# Mutating an antibody Fv against a Snodgrassella immunity protein

The target was an Immunity protein 35 domain-containing protein from Snodgrassella.

Target sequence: MIKFTEALKLARNHISKMNISCEIVHIERFSEGWYFCYQSRNYLDTGNFSDILAGNAPIIVDKDTGVVINTVSAYPIE

Starting Fv, numbered sequentially along each chain: VH: EVQLVESGGVLVKPGGSLKLSCAASGFTFSKYEMSWVRQTPEKRLEWVATIEEDGSEKYYTDDVKGRFTVSRDNARNNLFLQMSHLRSEDTGIYYCSRVDEFDTIEFWGRGTTLTVSS VL: DIQMTQSPTSLSVSVGETVTITCRISENIGFNLAWYQQKEGKSPQLLVYAANKLEDGVPSRFSGSGSGTQYSLKINSLQSEDFGNYYCQHSDDDSATFGGGTKVEIK

Structure prediction before any mutation:
């Protein structure tokens, strides 16, 4: 089983490759792993709604494999 | 009814040695990472050591490396801290701590007080 | 080498006031952040984990927020039982760091 700190590092690494600078703003644990919700750093710093991300899929890290998935439709949600 | 009960804290002279114990109950001990955290007389909290569920990995704050050893007995639900070369700055309340899946301390023991003084 | 700066060091407040305590982390790896409460003569107790998740049994007047390098604990409508010390904590794979603490005194 992957430790939470490892899952967080994997999610942050995925975010670092995005075209827009982003930060994690929420984390949820579920039966298959973790969701990592993120938002643009510009929105977080300025509050300007033109910078807000909407409809972006959370980053999922599988608890057993560490595989990073960028869509919730790949897992049944309890 | 998670319970963590520390013992072994006493007055010790500088340079001395001491072993702290923690008896755990109310949960499956072998499934949880465990930590020692101390609180100084000035009320600061300092992480001391962490040991993984099976004892395979141990981590220490720099101040105690080479002087302290954390260990566990999963058959008897005990956590230990073997301390040597004690210094006055090691004085404090030592807490046995259960680490959760978010690497935070969900449960803290009652604490045992170590005083290192001449 | 993570440094944590917790502020204020102390504050004196009346029942019903809103309190905000801030924790700043030297590097942007801080979403693994917890808040603890310690009442006089007692062991610390977990309030908030993963920056903004409330531990079971903690009153809803407590909340955590923040991202990046700055995080806050907020106490809405402070009650007399909220007197005590508050600490933030960041954890990594092989280490943990506590903030210096904030003493909350009831005026």

All structures and binding effects described here were computed, and none was tested experimentally.

## Round 1: Light-chain D93N

With light-chain D93N, predicted affinity was essentially unchanged. In CDR-L3, D93 had formed a hydrogen bond to target T5 and a salt bridge with target K9, whereas the neutral asparagine only hydrogen-bonded to K9. The negative charge therefore appeared dispensable. The starting design remained the parent.

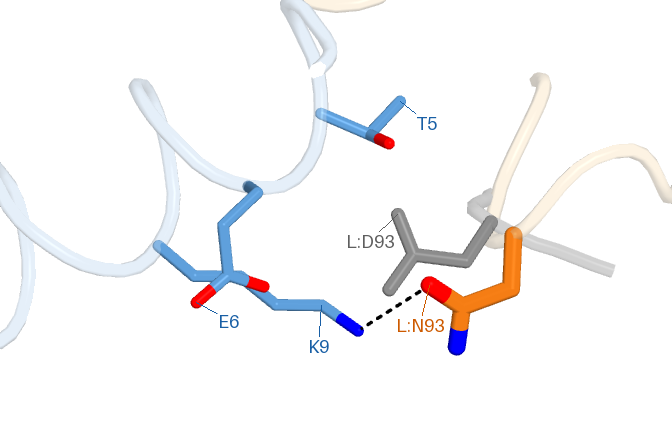
Light-chain D93N with target T5, E6 and K9, showing the old side chain in gray, the new one in orange and the target's residues in blue. Here and below, any dashes link polar atoms that lie close in one sampled model; the text goes by what most predictions agree on, which may be fewer bonds.

## Round 2: Heavy-chain E53Q, light-chain I29R and D93S

Heavy-chain E53Q with light-chain I29R and D93S came out about level with the parent in the prediction. Heavy-chain position 53, in CDR-H2, had no consistent target contact either way. In CDR-L1, I29 had grazed target R12, and arginine grazed both L8 and R12. S93 replaced the aspartate's contacts with a backbone hydrogen bond to target K3, again suggesting a tolerant position. None of the mutations was kept.

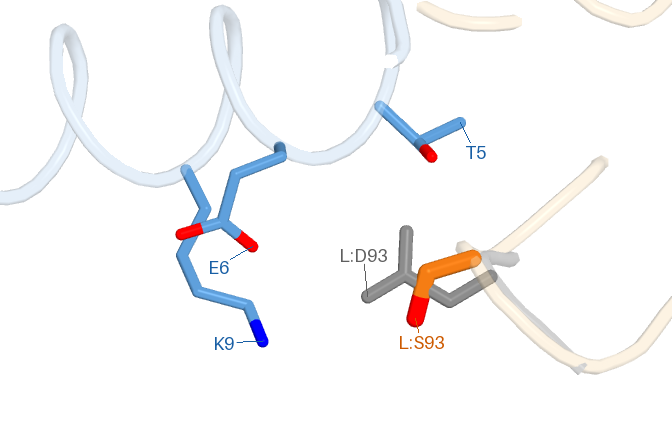
Light-chain D93S with target T5, E6 and K9.

## Round 3: Heavy-chain E53W, light-chain N28Y and D92E

The calculation strongly disfavored heavy-chain E53W with light-chain N28Y and D92E. In the parent, light-chain N28 hydrogen-bonded to target R12 and E23, D92 formed a salt bridge with target K9, and heavy-chain E53 lacked a stable contact. Larger side chains may have disturbed these polar pairings, but the variant could not be placed reliably on the target and the cause remained unresolved. The parent stood.

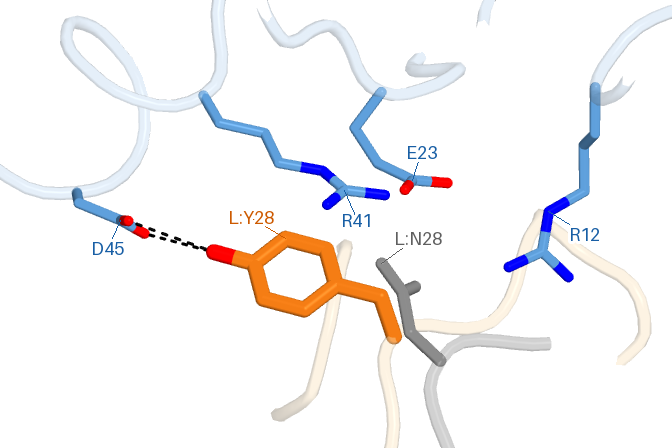
Light-chain N28Y with target R12, E23, R41 and D45.

## Round 4: Light-chain F31M

The modelled interface improved with light-chain F31M. This CDR-L1 phenylalanine had lain against the target strand at I24, V25, H26 and I27, and methionine covered the same stretch except for H26. Elsewhere, light-chain N28 gained packing against target R12, while heavy-chain D103 lost its packing against target T5. A flexible hydrophobic chain may have fitted the strand more easily than a rigid ring. This variant became the parent.

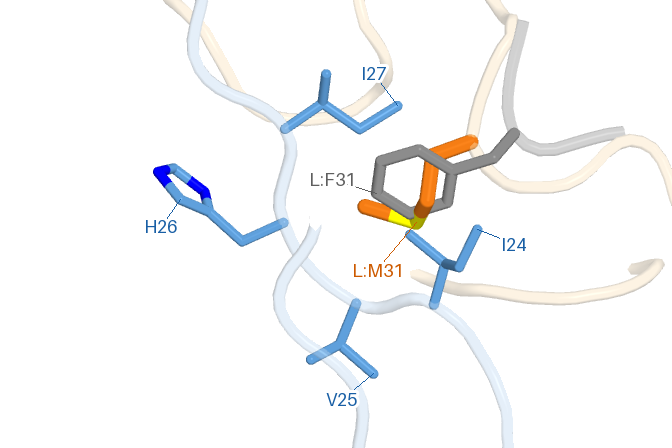
Light-chain F31M with target I24, V25, H26 and I27.

## Round 5: Light-chain N28L

Predicted affinity fell sharply with light-chain N28L. Leucine preserved the backbone hydrogen bond to target R12 but lost the side-chain hydrogen bonds to R12 and E23, along with the packing against R12. Light-chain N52 also lost a hydrogen bond to target H26. An amide can both donate and accept hydrogen bonds, so it probably suited this charged patch better than a hydrocarbon of similar size. N28 was retained.

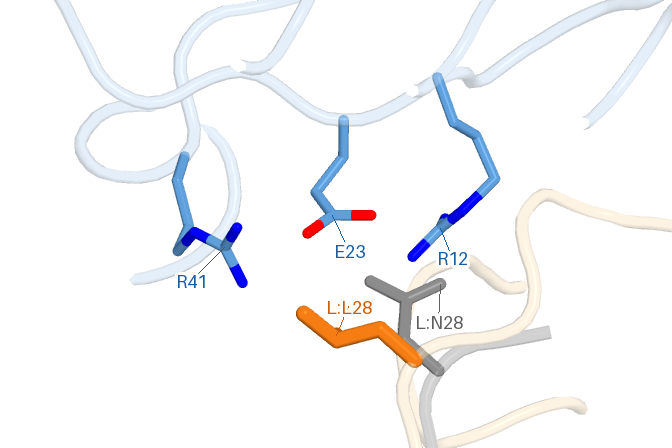
Light-chain N28L with target R12, E23 and R41.

## Round 6: Heavy-chain F102I, light-chain I29R and G30Y

Heavy-chain F102I with light-chain I29R and G30Y came out far behind in the prediction and gave no dependable model of the complex. In CDR-H3, F102 had rested against target F4 and R29. Light-chain I29 and G30 had only brushed the target, G30 at L8, R12, E23, I24 and I27. Losing the aromatic ring or enlarging CDR-L1 could have contributed, but the effects were inseparable. The parent was unchanged.

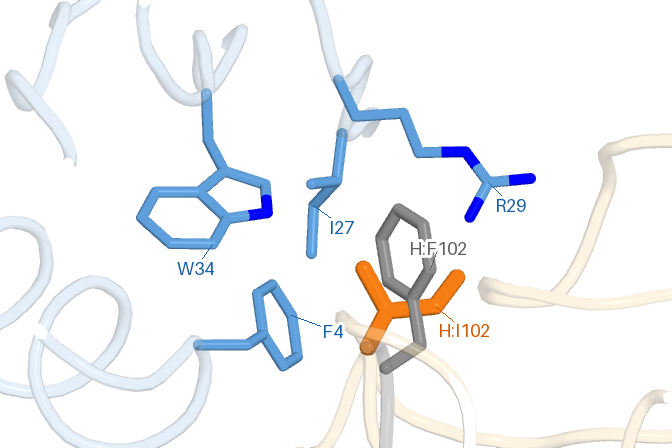
Heavy-chain F102I with target F4, I27, R29 and W34.

## Round 7: Heavy-chain E101K

The predicted effect of heavy-chain E101K was negative. The CDR-H3 glutamate had packed against target R29 and formed a salt bridge with it, whereas lysine held no lasting contact. Heavy-chain F102 gained packing against target I27, and D103 gained packing against target T5 and a hydrogen bond to its backbone. These gains apparently did not offset replacing an acid with a base beside an arginine. The mutation was dropped.

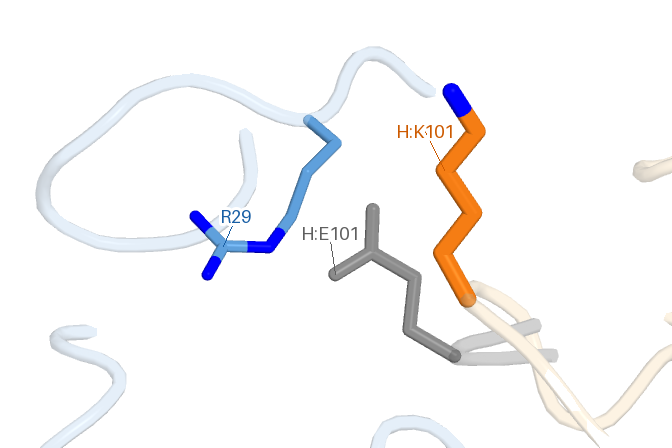
Heavy-chain E101K with target R29.

## Round 8: Heavy-chain E101V and F102Y, light-chain G30L

Combining heavy-chain E101V and F102Y with light-chain G30L caused the modelled interface to deteriorate severely. Valine removed the charge that had paired with target R29, tyrosine added a hydroxyl to the ring lying against target F4 and R29, and leucine added bulk where glycine had skimmed the surface. With no trustworthy binding geometry, the decline could not be traced to any one change. All were discarded.

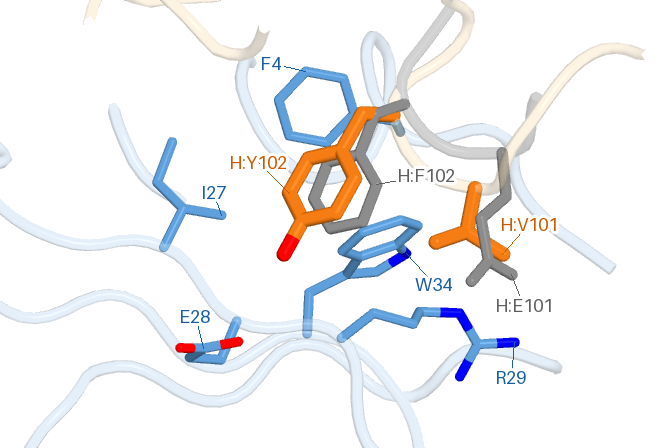
Heavy-chain F102Y and E101V with target F4, I27, E28, R29 and W34.

## Round 9: Heavy-chain E101W, light-chain G30I and N52K

Heavy-chain E101W with light-chain G30I and N52K was heavily disfavored by the calculation, and its position on the target was uncertain. The variant again lacked an acid opposite target R29. It also placed a branched side chain at the close-lying G30 and replaced CDR-L2 N52, which had hydrogen-bonded to target H26 and the V25 backbone. The result agreed with a preference for acid at heavy-chain 101 without isolating it. The parent was kept.

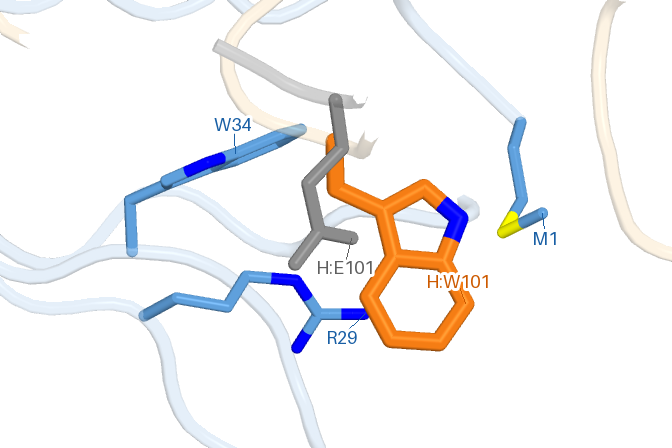
Heavy-chain E101W with target M1, R29 and W34.

## Round 10: Heavy-chain D103T, light-chain N28G and G30Y

Predicted affinity fell with heavy-chain D103T and light-chain N28G and G30Y. Heavy-chain D103 had only lightly touched target F4 and T5, and threonine lightly touched T5. Light-chain Y30 packed against target R12, but G28 kept none of the asparagine's contacts with R12 and E23. That loss was a plausible contributor in light of round 5. The combination was not carried forward.

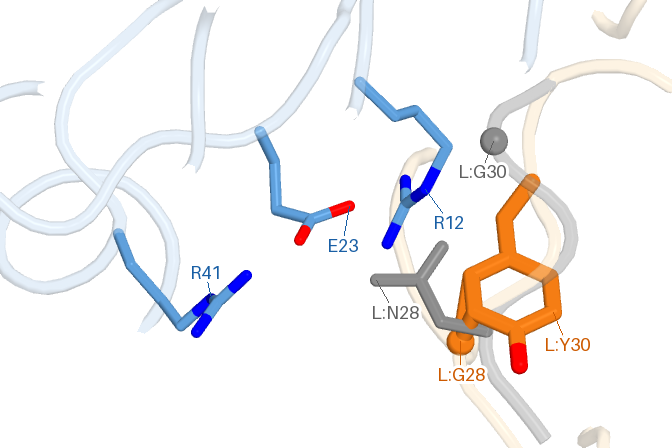
Light-chain G30Y and N28G with target R12, E23 and R41.

## Round 11: Heavy-chain E101D and D103Y, light-chain G30Y

Heavy-chain E101D and D103Y with light-chain G30Y had a roughly neutral predicted effect. D101 maintained the salt bridge with target R29 without the glutamate's packing, and Y103 lay against target K3 and T5. Light-chain Y30 covered target L8, R12, E23 and I24, while neighboring N28 lost its contacts with R12. Position 30 could thus accommodate a large side chain, although gains and losses seemed to cancel. The F31M design remained the parent.

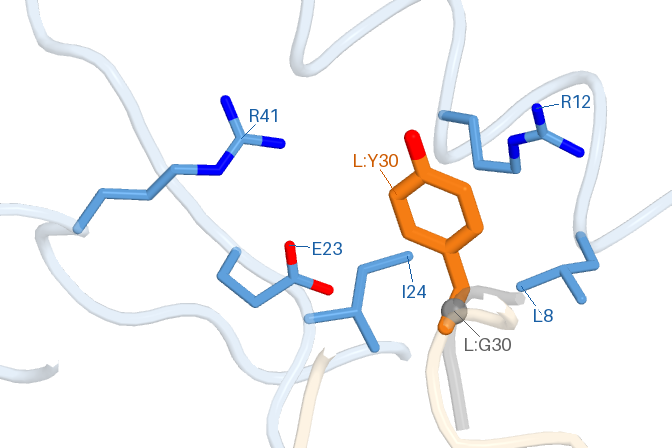
Light-chain G30Y with target L8, R12, E23, I24 and R41.

## Round 12: Light-chain G30D, M31L and D93I

Light-chain G30D, M31L and D93I together came out ahead in the prediction. Where glycine had made only glancing contact, D30 packed against target L8 and I24 and formed a salt bridge with R12, despite lying near the like-charged E23. N28 lost its own contacts with R12. L31 kept the methionine's strand contacts and recovered target H26. I93 exchanged a hydrogen bond to target T5 for packing along the helix at T5, E6 and K9.

Heavy-chain D103 also gained a salt bridge with target K3 and a hydrogen bond to the T5 backbone, and the backbone of heavy-chain E101 bonded to target W34. Closer packing and new charge pairs plausibly explained the gain, though no single mutation could be credited. All three entered the new parent.

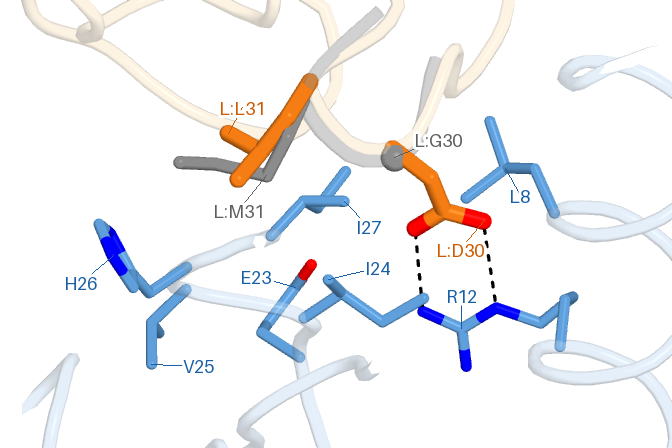
Light-chain M31L and G30D with target L8, R12, E23, I24, V25, H26 and I27.

## Round 13: Heavy-chain K31D and E101D, light-chain A96I

Predicted affinity rose with heavy-chain K31D and E101D and light-chain A96I. Heavy-chain D101 reproduced the glutamate's packing and salt bridge with target R29 and its backbone hydrogen bond to target W34. Neither heavy-chain 31 (CDR-H1) nor light-chain 96 (CDR-L3) engaged the target consistently, before or after. The only new contact was a hydrogen bond from the light-chain S91 backbone to target T5, so the contacts left the gain largely unexplained. The variant became the parent.

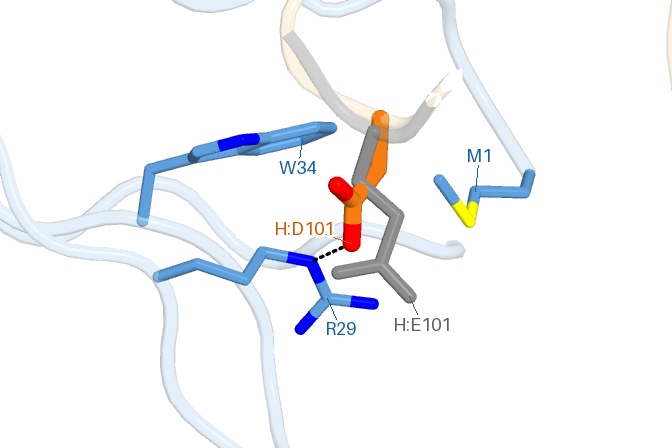
Heavy-chain E101D with target M1, R29 and W34.

## Round 14: Light-chain I29F, N32Q and I93F

The predicted effect of light-chain I29F, N32Q and I93F was strongly negative. F29 grazed target L8 as isoleucine had, and Q32 preserved the asparagine's packing against target F4 and L8 and its hydrogen bond to T5. F93, however, lay against target K3 instead of T5, E6 and K9, and heavy-chain D103 lost its salt bridge with K3. The ring may have disturbed that pairing, but I93F was not examined alone. The parent was retained.

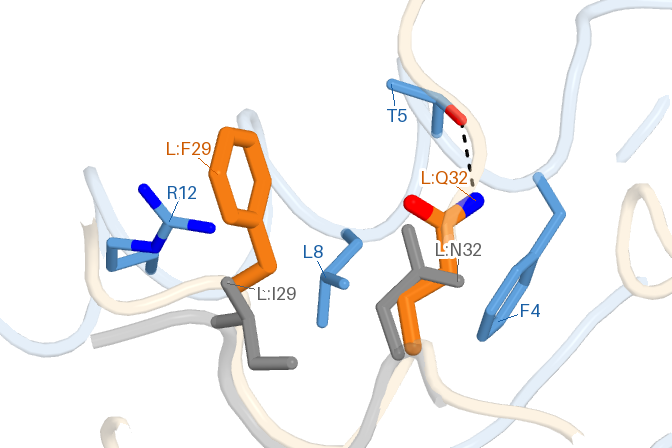
Light-chain N32Q and I29F with target F4, T5, L8 and R12.

## Round 15: Light-chain S91Y

Light-chain S91Y was disfavored by the calculation. In CDR-L3, tyrosine packed against target T5 in place of the serine's backbone hydrogen bond. Heavy-chain E52 gained a salt bridge with target K3, but heavy-chain D103 lost its own, and D101 lost its backbone bond to target W34. The bulky ring may have shifted CDR-H3 against the target. S91 was kept.

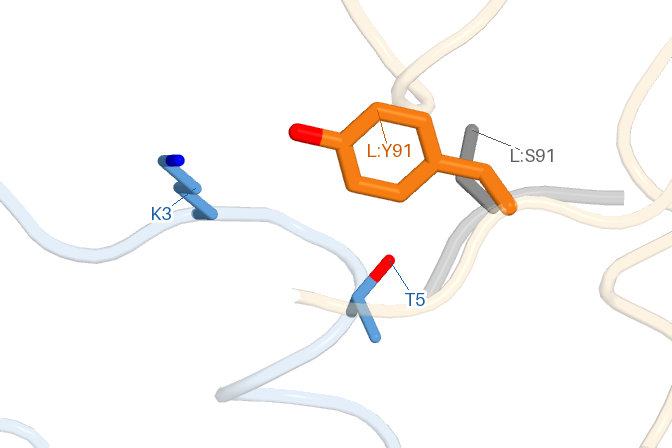
Light-chain S91Y with target K3 and T5.

## Round 16: Heavy-chain D103N

The modelled interface deteriorated with heavy-chain D103N. The aspartate had packed against target K3 and F4, formed a salt bridge with K3, and hydrogen-bonded to the T5 side chain and the F4 and T5 backbone. Asparagine merely packed against T5, and light-chain N32, S91 and I93 lost their contacts with that residue. Heavy-chain F102 gained packing against target I27, and light-chain N52 bonded to the target V25 backbone, without making up the difference. A carboxylate probably suited the start of this helix, where backbone NH groups are typically exposed. The parent stood.

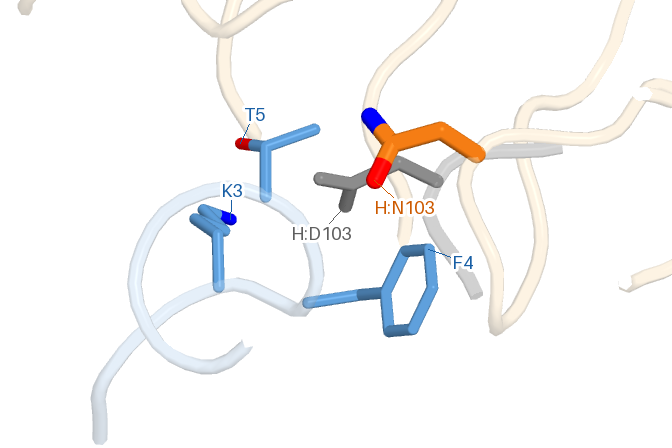
Heavy-chain D103N with target K3, F4 and T5.

## The resulting design and the target's preferences

The best design was that of round 13, which came out far ahead of the start in the prediction and had a confidently modelled interface. It carried heavy-chain K31D and E101D and light-chain G30D, F31L, D93I and A96I.

Best design: VH: EVQLVESGGVLVKPGGSLKLSCAASGFTFSDYEMSWVRQTPEKRLEWVATIEEDGSEKYYTDDVKGRFTVSRDNARNNLFLQMSHLRSEDTGIYYCSRVDDFDTIEFWGRGTTLTVSS VL: DIQMTQSPTSLSVSVGETVTITCRISENIDLNLAWYQQKEGKSPQLLVYAANKLEDGVPSRFSGSGSGTQYSLKINSLQSEDFGNYYCQHSDIDSITFGGGTKVEIK

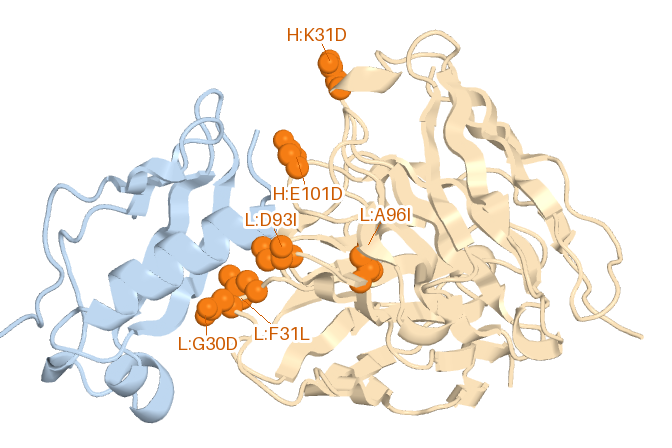
The whole final complex, with the target in pale blue, the binder in pale orange and side chains that differ from the start as orange spheres.

The predictions favored acidic side chains facing the target's basic residues. Single mutations supported this at heavy-chain 101, opposite target R29, and at heavy-chain 103, opposite target K3 and the adjoining helix, although 103 had tolerated tyrosine in an earlier combination. The best design also paired heavy-chain E33 with target K3, light-chain D30 with R12 and light-chain D92 with K9, while light-chain K53 met the acidic target E28.

Among these charges, the calculation favored methionine or leucine at light-chain 31 against the target's I24–I27 strand. The best model also placed aromatic heavy-chain F102 against target F4, R29 and W34, aliphatic light-chain I93 along the helix, and small, polar light-chain N32 and S91 beside target T5.

The predictions argued against reversing the charge at heavy-chain 101, neutralizing heavy-chain D103 in the best design, or placing a bulky ring at light-chain 91. They also disfavored leucine at light-chain 28, at least while asparagine there bridged target R12 and E23. Substitutions for heavy-chain F102 and phenylalanine at light-chain 93 warranted caution, but appeared only in disfavored combinations.